Interviewer: The target is a bacterial bAvd-like domain-containing protein, and the binder is a nanobody. The two starting sequences come first.
Target: MNDLDIPIFKKTYELYKTFYAIRQTVPKQDRYALWQKCENMLLDIMEHIMIGGQVPKQQKLPFLEKASTEINMFRIFVRLAKDIKAIDTKKYILLQEHIDEIGRMLGGWIKSIKDGR
Starting nanobody: QVQLVESGGGLVQTGDSLRLSCAASGRPLSSYTMGWFRQAPGKERELVAAIWARSGATYYADFAKGRFTISRDNAKNMLYLRMSSLKPEDTAVYYCAAAGLFLNVFKEEEYKYWGQGTQVTVSS

Predicted starting complex, target first:
């Protein structure tokens, strides 16, 4: 089974595509600073979620909790990007919708593992 | 393209330690998720440990936990497997292998580059 078939990973993949498309509209001064930082955070999130999907159940939690911390930090940095006008409100809302969905899915996954289901 | 060459195998006794090395050339190891695999006679090749490209996060098979450590030195372009408390059942040919980003480390077919293998034999 392909890792890209895991529902939450597919959502992070779509978030990355949306994020990447926005890059050209970000001012050059922010593109190689704040936006680059955001991209690195997103790639780290994607990797940790992918690892969580691959490793056995008893090894998943540390990777998923790391991804949870990273998605929350990513949320804050995307808000910062809007506040300094590196992205407009429309792009901010689009990204936050993706972030919120992934966050809910990740929270549910972590809860399921802790509950032993 | 990356070329991988393992070294450090040999004959050791139960309880000994051994460090395997994998020298990479052609491309930086940091571009790849890396794995150590092993194959005992008559058995299928199995993943021993993996290290993911971006984070450096590691995975260990149950038989390796607490005894084996995967690490890399990006400056020297080297991957290592330190094995301690070796047992006869650890006897196998050990391979290092490289896969791209965002691939399933447990799927042997996703590793495109392989070393030739190095023999580890653990006597009782």
């Amino acid at each position: 089974m392909n890792d890209l078939d895991i529902p939450i990973f597919k959502k992070t993949y779509e978030l990355y595509k949306t994020f990447y498309a926005i890059r050209q509209t970000v001012p050059k001064q922010d593109r190689y600073a704040l936006w680059q930082k955001c991209e690195n955070m997103l790639l780290d999130i994607m990797e940790h979620i992918m690892i969580g999907g691959q490793v056995p159940k008893q090894q998943k939690l540390p990777f998923l909790e790391k991804a949870s911390t990273e998605i929350n930090m990513f949320r804050i940095f995307v808000r910062l990007a809007k506040d300094i006008k590196a992205i407009d409100t429309k792009k901010y809302i689009l990204l936050q919708e993706h972030i919120d969905e992934i966050g809910r899915m990740l929270g549910g996954w972590i809860k399921s593992i802790k509950d032993g289901r | 393209q990356v070329q991988l060459v393992e070294s450090g195998g040999g004959l050791v006794q139960t309880g000994d330690s051994l460090r395997l090395s994998c020298a990479a050339s052609g491309r930086p190891l940091s571009s790849y998720t890396m794995g150590w695999f092993r194959q005992a006679p008559g058995k299928e090749r199995e993943l021993v440990a993996a290290i993911w490209a971006r984070s450096g996060a590691t995975y260990y098979a149950d038989f390796a936990k607490g005894r084996f450590t995967i690490s890399r030195d990006n400056a020297k372009n080297m991957l290592y497997l330190r094995m301690s408390s070796l047992k006869p059942e650890d006897t196998a040919v050990y391979y290092c292998a490289a896969a791209g980003l965002f691939l399933n480390v447990f799927k042997e077919e996703e590793y495109k580059y392989w070393g030739q293998g190095t023999q580890v034999t653990v006597s009782s």
Where does the nanobody sit?

Designer: Mostly on target helices, around Leu43 to Gln54, with Asp3, Phe9 and Phe63 nearby and Met1, Val55 and Pro56 in loops. In the nanobody's CDR2, Trp52 packs against target Glu47 and Ile51, Arg54 pairs with Asp44, and Tyr59 covers Val55, Pro56 and Gln59. In its CDR3, Phe102 lies among Phe9, Leu43, Met46, Glu47 and Met50. Numbering runs sequentially along each chain, not by an antibody scheme. The structures are computed, and every effect on binding comes from a calculated interface score, with no experiment behind it.

Interviewer: The first design makes one CDR2 change, p.Arg54His. What happens?

Designer: It is predicted to be harmless, neither better nor worse, so the starting nanobody remains the parent. Arg54 has a salt bridge with target Asp44 and hydrogen bonds at Asn40 and Glu47. His54 keeps hydrogen bonds to all three residues and still packs on Leu43. Histidine is also polar, which probably lets it stand in for arginine.

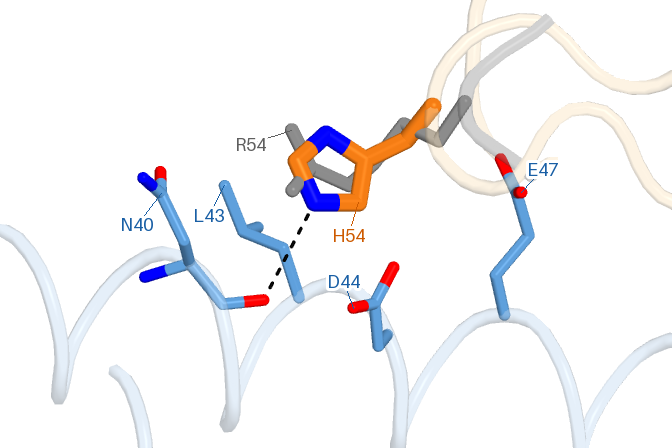
p.Arg54His beside target residues Asn40, Leu43, Asp44 and Glu47, with the old side chain gray, the new one orange and the target's residues blue. In every panel, a dashed line is a polar contact in that particular model; only those that persist from model to model count as bonds in the text.

Interviewer: Next come two CDR3 changes, p.Leu103Arg and p.Phe106Met. Does the pair matter?

Designer: Together they are predicted to be harmless, and the parent stays as it was. Residue 103 bonds to target Gln54 through its backbone, and that bond survives the new side chain. Met106 still packs on Gln54 but gives up Val55, and neighboring Asn104 loses its hydrogen bond to Asp3. The contacts alone would suggest a small loss, which the prediction doesn't show.

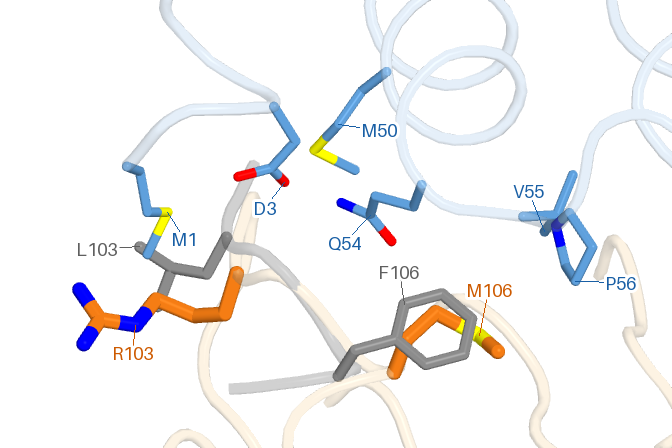
p.Leu103Arg and p.Phe106Met near target residues Asp3, Gln54 and Val55.

Interviewer: Now p.Leu103Arg returns, this time with p.Ser55Thr in CDR2.

Designer: This pair is predicted to be helpful, and it becomes the parent. Ser55 has two hydrogen bonds to target Glu47, one of them from its backbone. Thr55 keeps both and also packs on Asp44, Glu47 and His48. Threonine's extra methyl group may account for that added packing, though the two changes can't be separated here.

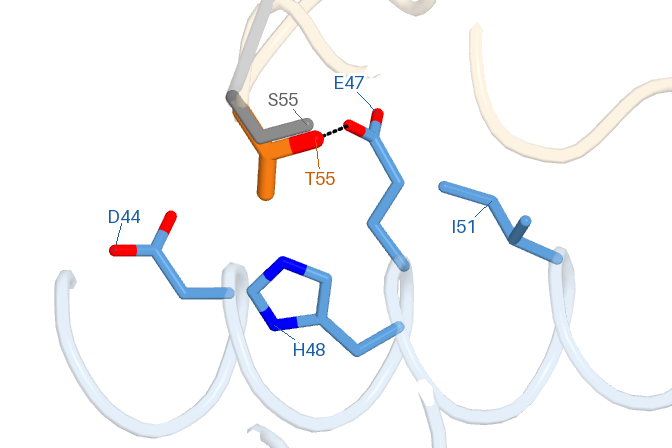
p.Ser55Thr against target residues Asp44, Glu47 and His48.

Interviewer: The following design alters two CDR2 neighbors, p.Trp52Arg and p.Arg54Lys. How does it fare?

Designer: Badly: the pair is predicted to be very harmful, and the parent is kept. In the parent, Trp52 packs on target Glu47 and Ile51 while Arg54 holds Asp44. The variant's own binding pose can't be modelled reliably, so its new contacts are unknown. One likely factor is the loss of a large aromatic surface at 52, but the two changes aren't isolated.

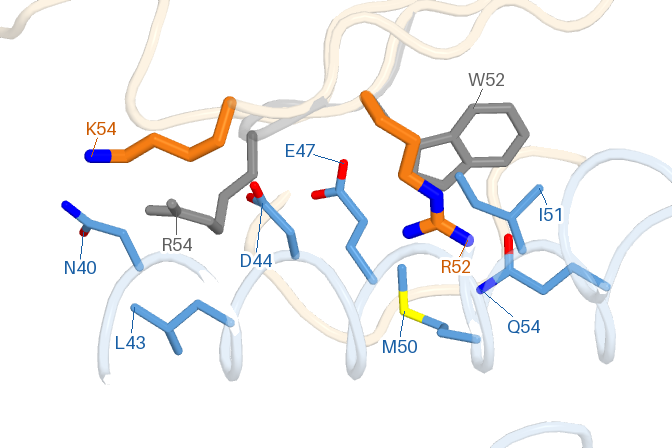
p.Trp52Arg and p.Arg54Lys laid onto the parent's pose, near target residues Asp44, Glu47 and Ile51.

Interviewer: Then three changes at once: p.Thr55Ser, p.Arg103Leu and p.Phe106Met. The first two restore the starting residues.

Designer: The set is predicted to be harmful, so Thr55, Arg103 and Phe106 all stay in the parent. Ser55 keeps its hydrogen bonds to target Glu47 but no longer packs on Asp44 or Glu47. The backbone bond from 103 to Gln54 is unchanged, and Met106 packs much as Phe106 does. Less packing at 55 fits the result without proving the cause.

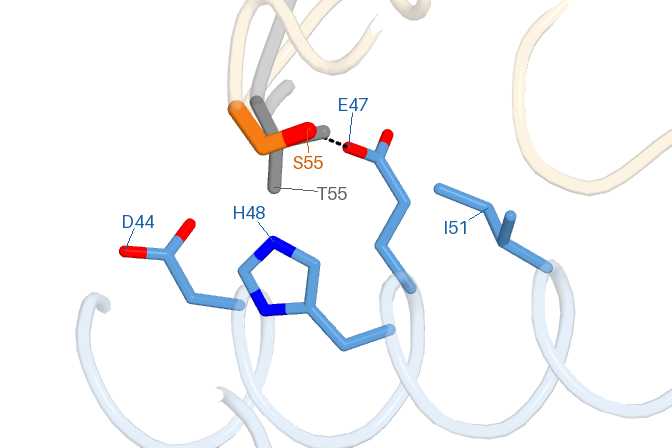
p.Thr55Ser beside target residues Asp44, Glu47 and His48.

Interviewer: What about p.Ala53Asn, p.Arg54Gly and p.Tyr59Ile, all in CDR2?

Designer: That trio is predicted to be very harmful, and the parent stands. Gly54 retains only the backbone hydrogen bond to target Glu47, losing the salt bridge to Asp44 and the packing on Leu43. Ile59 no longer reaches Pro56, while residue 53 has only marginal contact either way. Glycine has no side chain to replace what arginine offers, a plausible part of the loss.

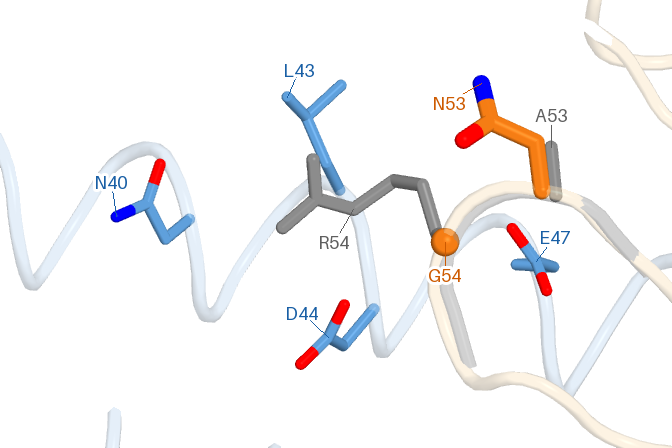
p.Ala53Asn and p.Arg54Gly near target residues Asn40, Leu43, Asp44 and Glu47.

Interviewer: Position 54 changes again in the next design: p.Arg54Ile, with p.Phe106Met and p.Lys112Asp in CDR3.

Designer: As a set, these are predicted to be helpful, and all three enter the parent. Ile54 gives up the salt bridge to target Asp44 and the bond to Asn40, yet packs on Leu43, Asp44 and Glu47 and keeps its backbone bond to Glu47. Met106 packs on Gln54 only, and residue 112 has no steady contact before or after. A greasy side chain beside Leu43 may suit the site, but credit can't be divided among the three.

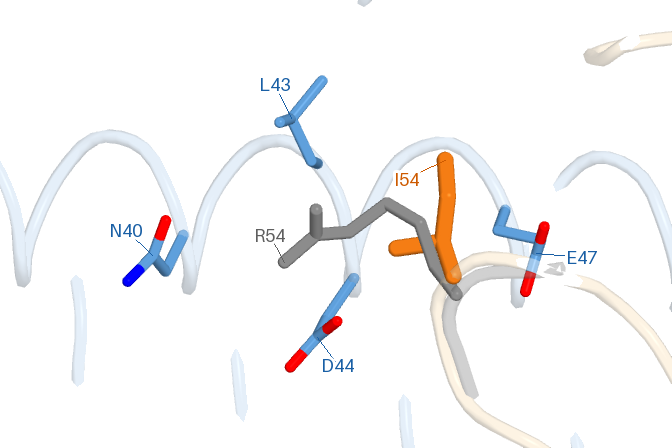
p.Arg54Ile against target residues Leu43, Asp44 and Glu47.

Interviewer: Next is a single, small change, p.Ala53Gly.

Designer: It is predicted to be harmless, and the parent keeps Ala53. Both residues only graze target Glu47, so removing one methyl group probably costs little.

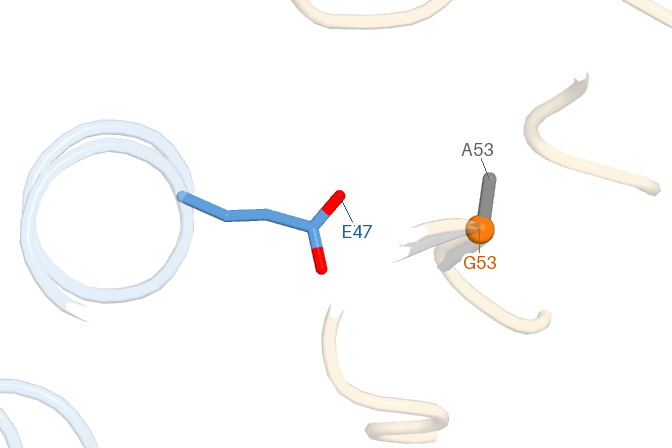
p.Ala53Gly near target residue Glu47.

Interviewer: A broader design combines p.Trp52Leu in CDR2 with p.Phe102Thr and p.Asn104Tyr in CDR3.

Designer: The combination is predicted to be very harmful, leaving the parent unchanged. There, Trp52 packs on target Glu47 and Ile51, Phe102 on Phe9, Met46 and Met50, and Asn104 on Gln54. The model gives no reliable pose for the variant. Two aromatic side chains disappear at once, which may well matter, but no single change can be blamed.

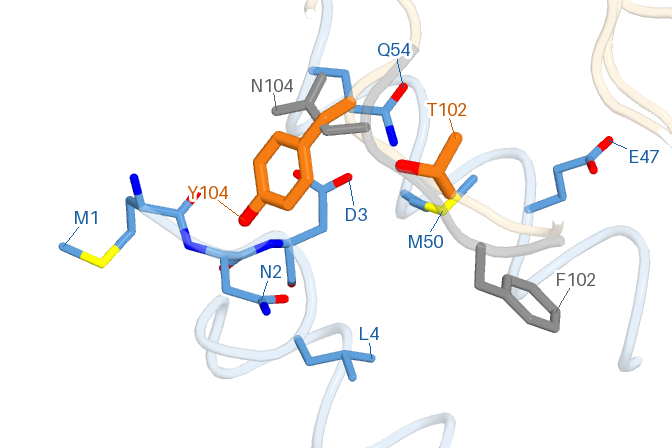
p.Phe102Thr and p.Asn104Tyr laid onto the parent's pose, near target residues Asp3, Met50 and Gln54.

Interviewer: Then p.Ile54Met, alone. Does one hydrophobic residue replace another?

Designer: Not equally well: it is predicted to be harmful, and Ile54 stays in the parent. Met54 still packs on target Leu43 and Glu47 and keeps the backbone hydrogen bond, but loses its packing on Asp44. Methionine's more flexible chain may fit less snugly than isoleucine.

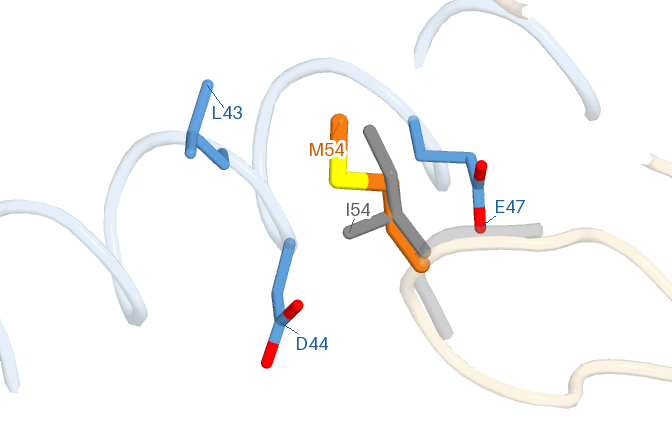
p.Ile54Met beside target residues Leu43, Asp44 and Glu47.

Interviewer: Arginine comes back at 54 in the next design, p.Ile54Arg, alongside p.Trp52Phe.

Designer: The pair is predicted to be harmful, so the parent holds. Arg54 regains the salt bridge to target Asp44 and the bond to Asn40, and Phe52 packs on Glu47, Met50 and Ile51. On contacts alone this looks respectable, so they don't explain the drop. Phenylalanine does have less aromatic surface than tryptophan, but its share of the effect is unknown.

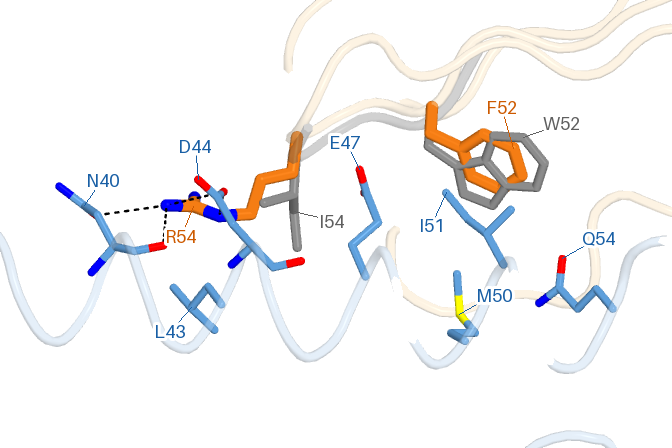
p.Trp52Phe and p.Ile54Arg near target residues Asn40, Asp44, Glu47 and Ile51.

Interviewer: In CDR3, p.Phe102Trp is tried by itself.

Designer: It is predicted to be helpful, and Trp102 joins the parent. Phe102 packs on target Phe9, Met46 and Met50. Trp102 keeps those and adds Leu43 and Glu47. The larger aromatic side chain probably covers more of this largely greasy patch.

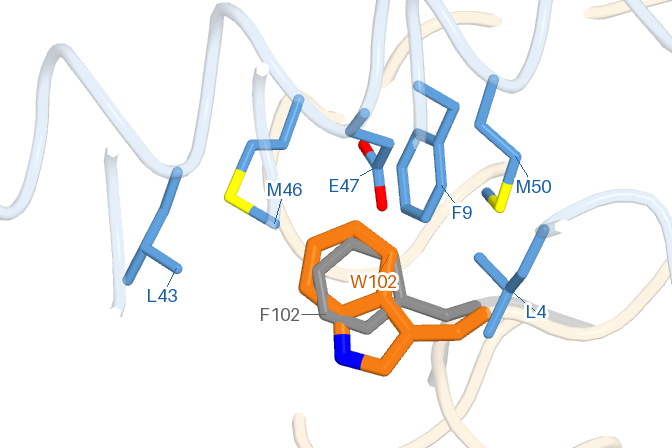
p.Phe102Trp among target residues Phe9, Leu43, Met46, Glu47 and Met50.

Interviewer: Three changes follow, one in each CDR: p.Thr33Lys, p.Thr55Arg and p.Asn104Ser.

Designer: Together they are predicted to be very harmful, and none is kept. In the parent, Thr33 only grazes target Glu47, Thr55 packs on Asp44, Glu47 and His48, and Asn104 bonds to Asp3. The variant has no dependable pose. Arginine's bulk may not fit where threonine packs, though that is only one possible cause.

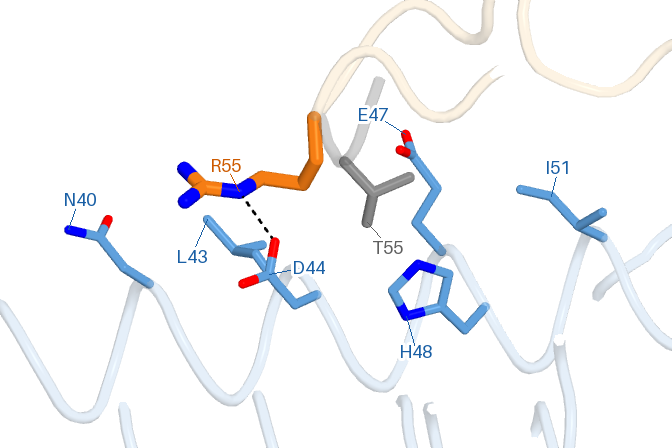
p.Thr55Arg near target residues Asp44, Glu47 and His48.

Interviewer: Position 102 is revisited with p.Trp102Gln. Can a polar side chain serve there?

Designer: It is predicted to be harmful, and Trp102 stays. Gln102 has only slight contact with target Leu4 and Met50, where Trp102 packs on five residues. The backbone bond from Val105 to Gln54 also disappears. A polar, non-aromatic side chain is probably a poor match for these hydrophobic neighbors.

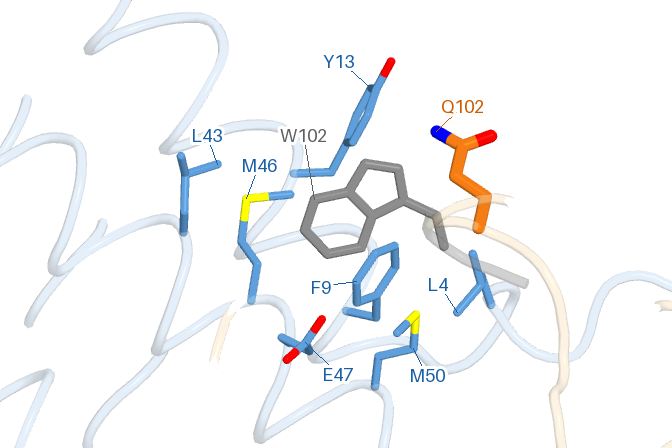
p.Trp102Gln near target residues Phe9, Leu43, Met46 and Met50.

Interviewer: And p.Ala53Tyr, p.Thr55Lys and p.Arg103Glu, taken together?

Designer: This set is predicted to be very harmful, and the parent is unchanged. Thr55's packing and hydrogen bonds at target Glu47 are the main contacts at stake, since Ala53 has little contact and 103 bonds through its backbone. Again there is no trustworthy pose. Two larger CDR2 side chains may crowd the surface, but the cause stays open.

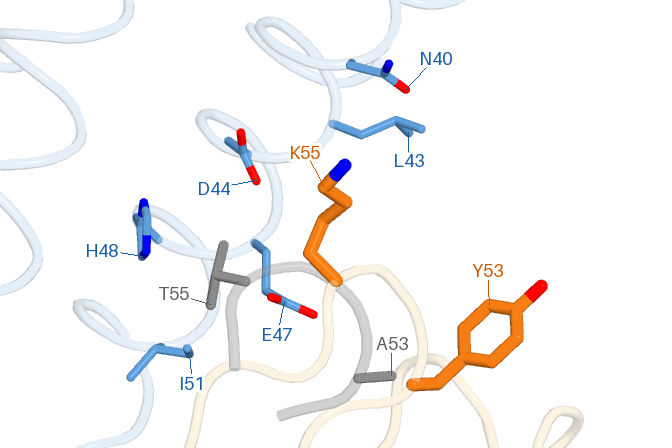
p.Ala53Tyr and p.Thr55Lys near target residues Asp44, Glu47 and His48.

Interviewer: So which design ends up best?

Designer: The parent carrying Ile54, Thr55, Trp102, Arg103, Met106 and Asp112. Overall, it is predicted to be a large improvement on the starting nanobody.
Final nanobody: QVQLVESGGGLVQTGDSLRLSCAASGRPLSSYTMGWFRQAPGKERELVAAIWAITGATYYADFAKGRFTISRDNAKNMLYLRMSSLKPEDTAVYYCAAAGLWRNVMKEEEYDYWGQGTQVTVSS

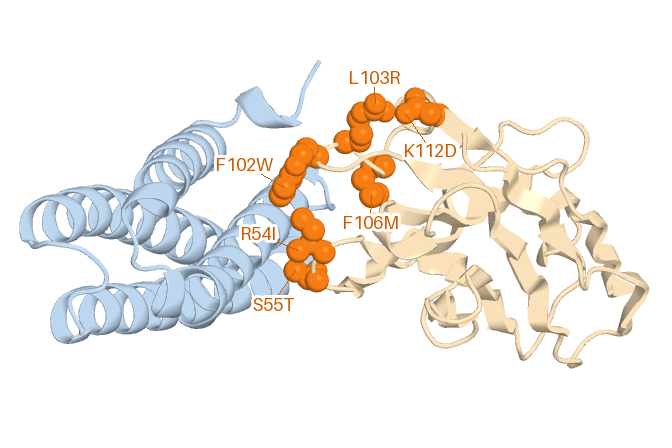
The whole final complex, with the target pale blue, the nanobody pale orange and the side chains that differ from the start shown as orange spheres.

Interviewer: What does this target want from a binder?

Designer: The predictions favor a large aromatic residue at 102, facing Phe9, Leu43, Met46 and Met50. Tryptophan beats phenylalanine there, and glutamine loses, each in a single-change test. At 54 they favor isoleucine, which beats methionine directly; its advantage over arginine appears only among combined changes. Trp52 is best kept, since every design replacing it does worse, always with other changes present.

At 55, small threonine is favored for packing and hydrogen bonding beside Glu47, though its gain over serine is never isolated. Arginine and lysine there appear only in sets that fail badly. Position 53 tolerates alanine or glycine, while the larger residues tried sit in failing sets. Tyr59 and Asn104 are sensibly retained, on weaker evidence. Residue 103 contributes a backbone bond to Gln54, so its side chain seems less critical, and 106 accepts phenylalanine or methionine. The thing to avoid is trading the packing at 52, 55 and 102 for polar or charged bulk.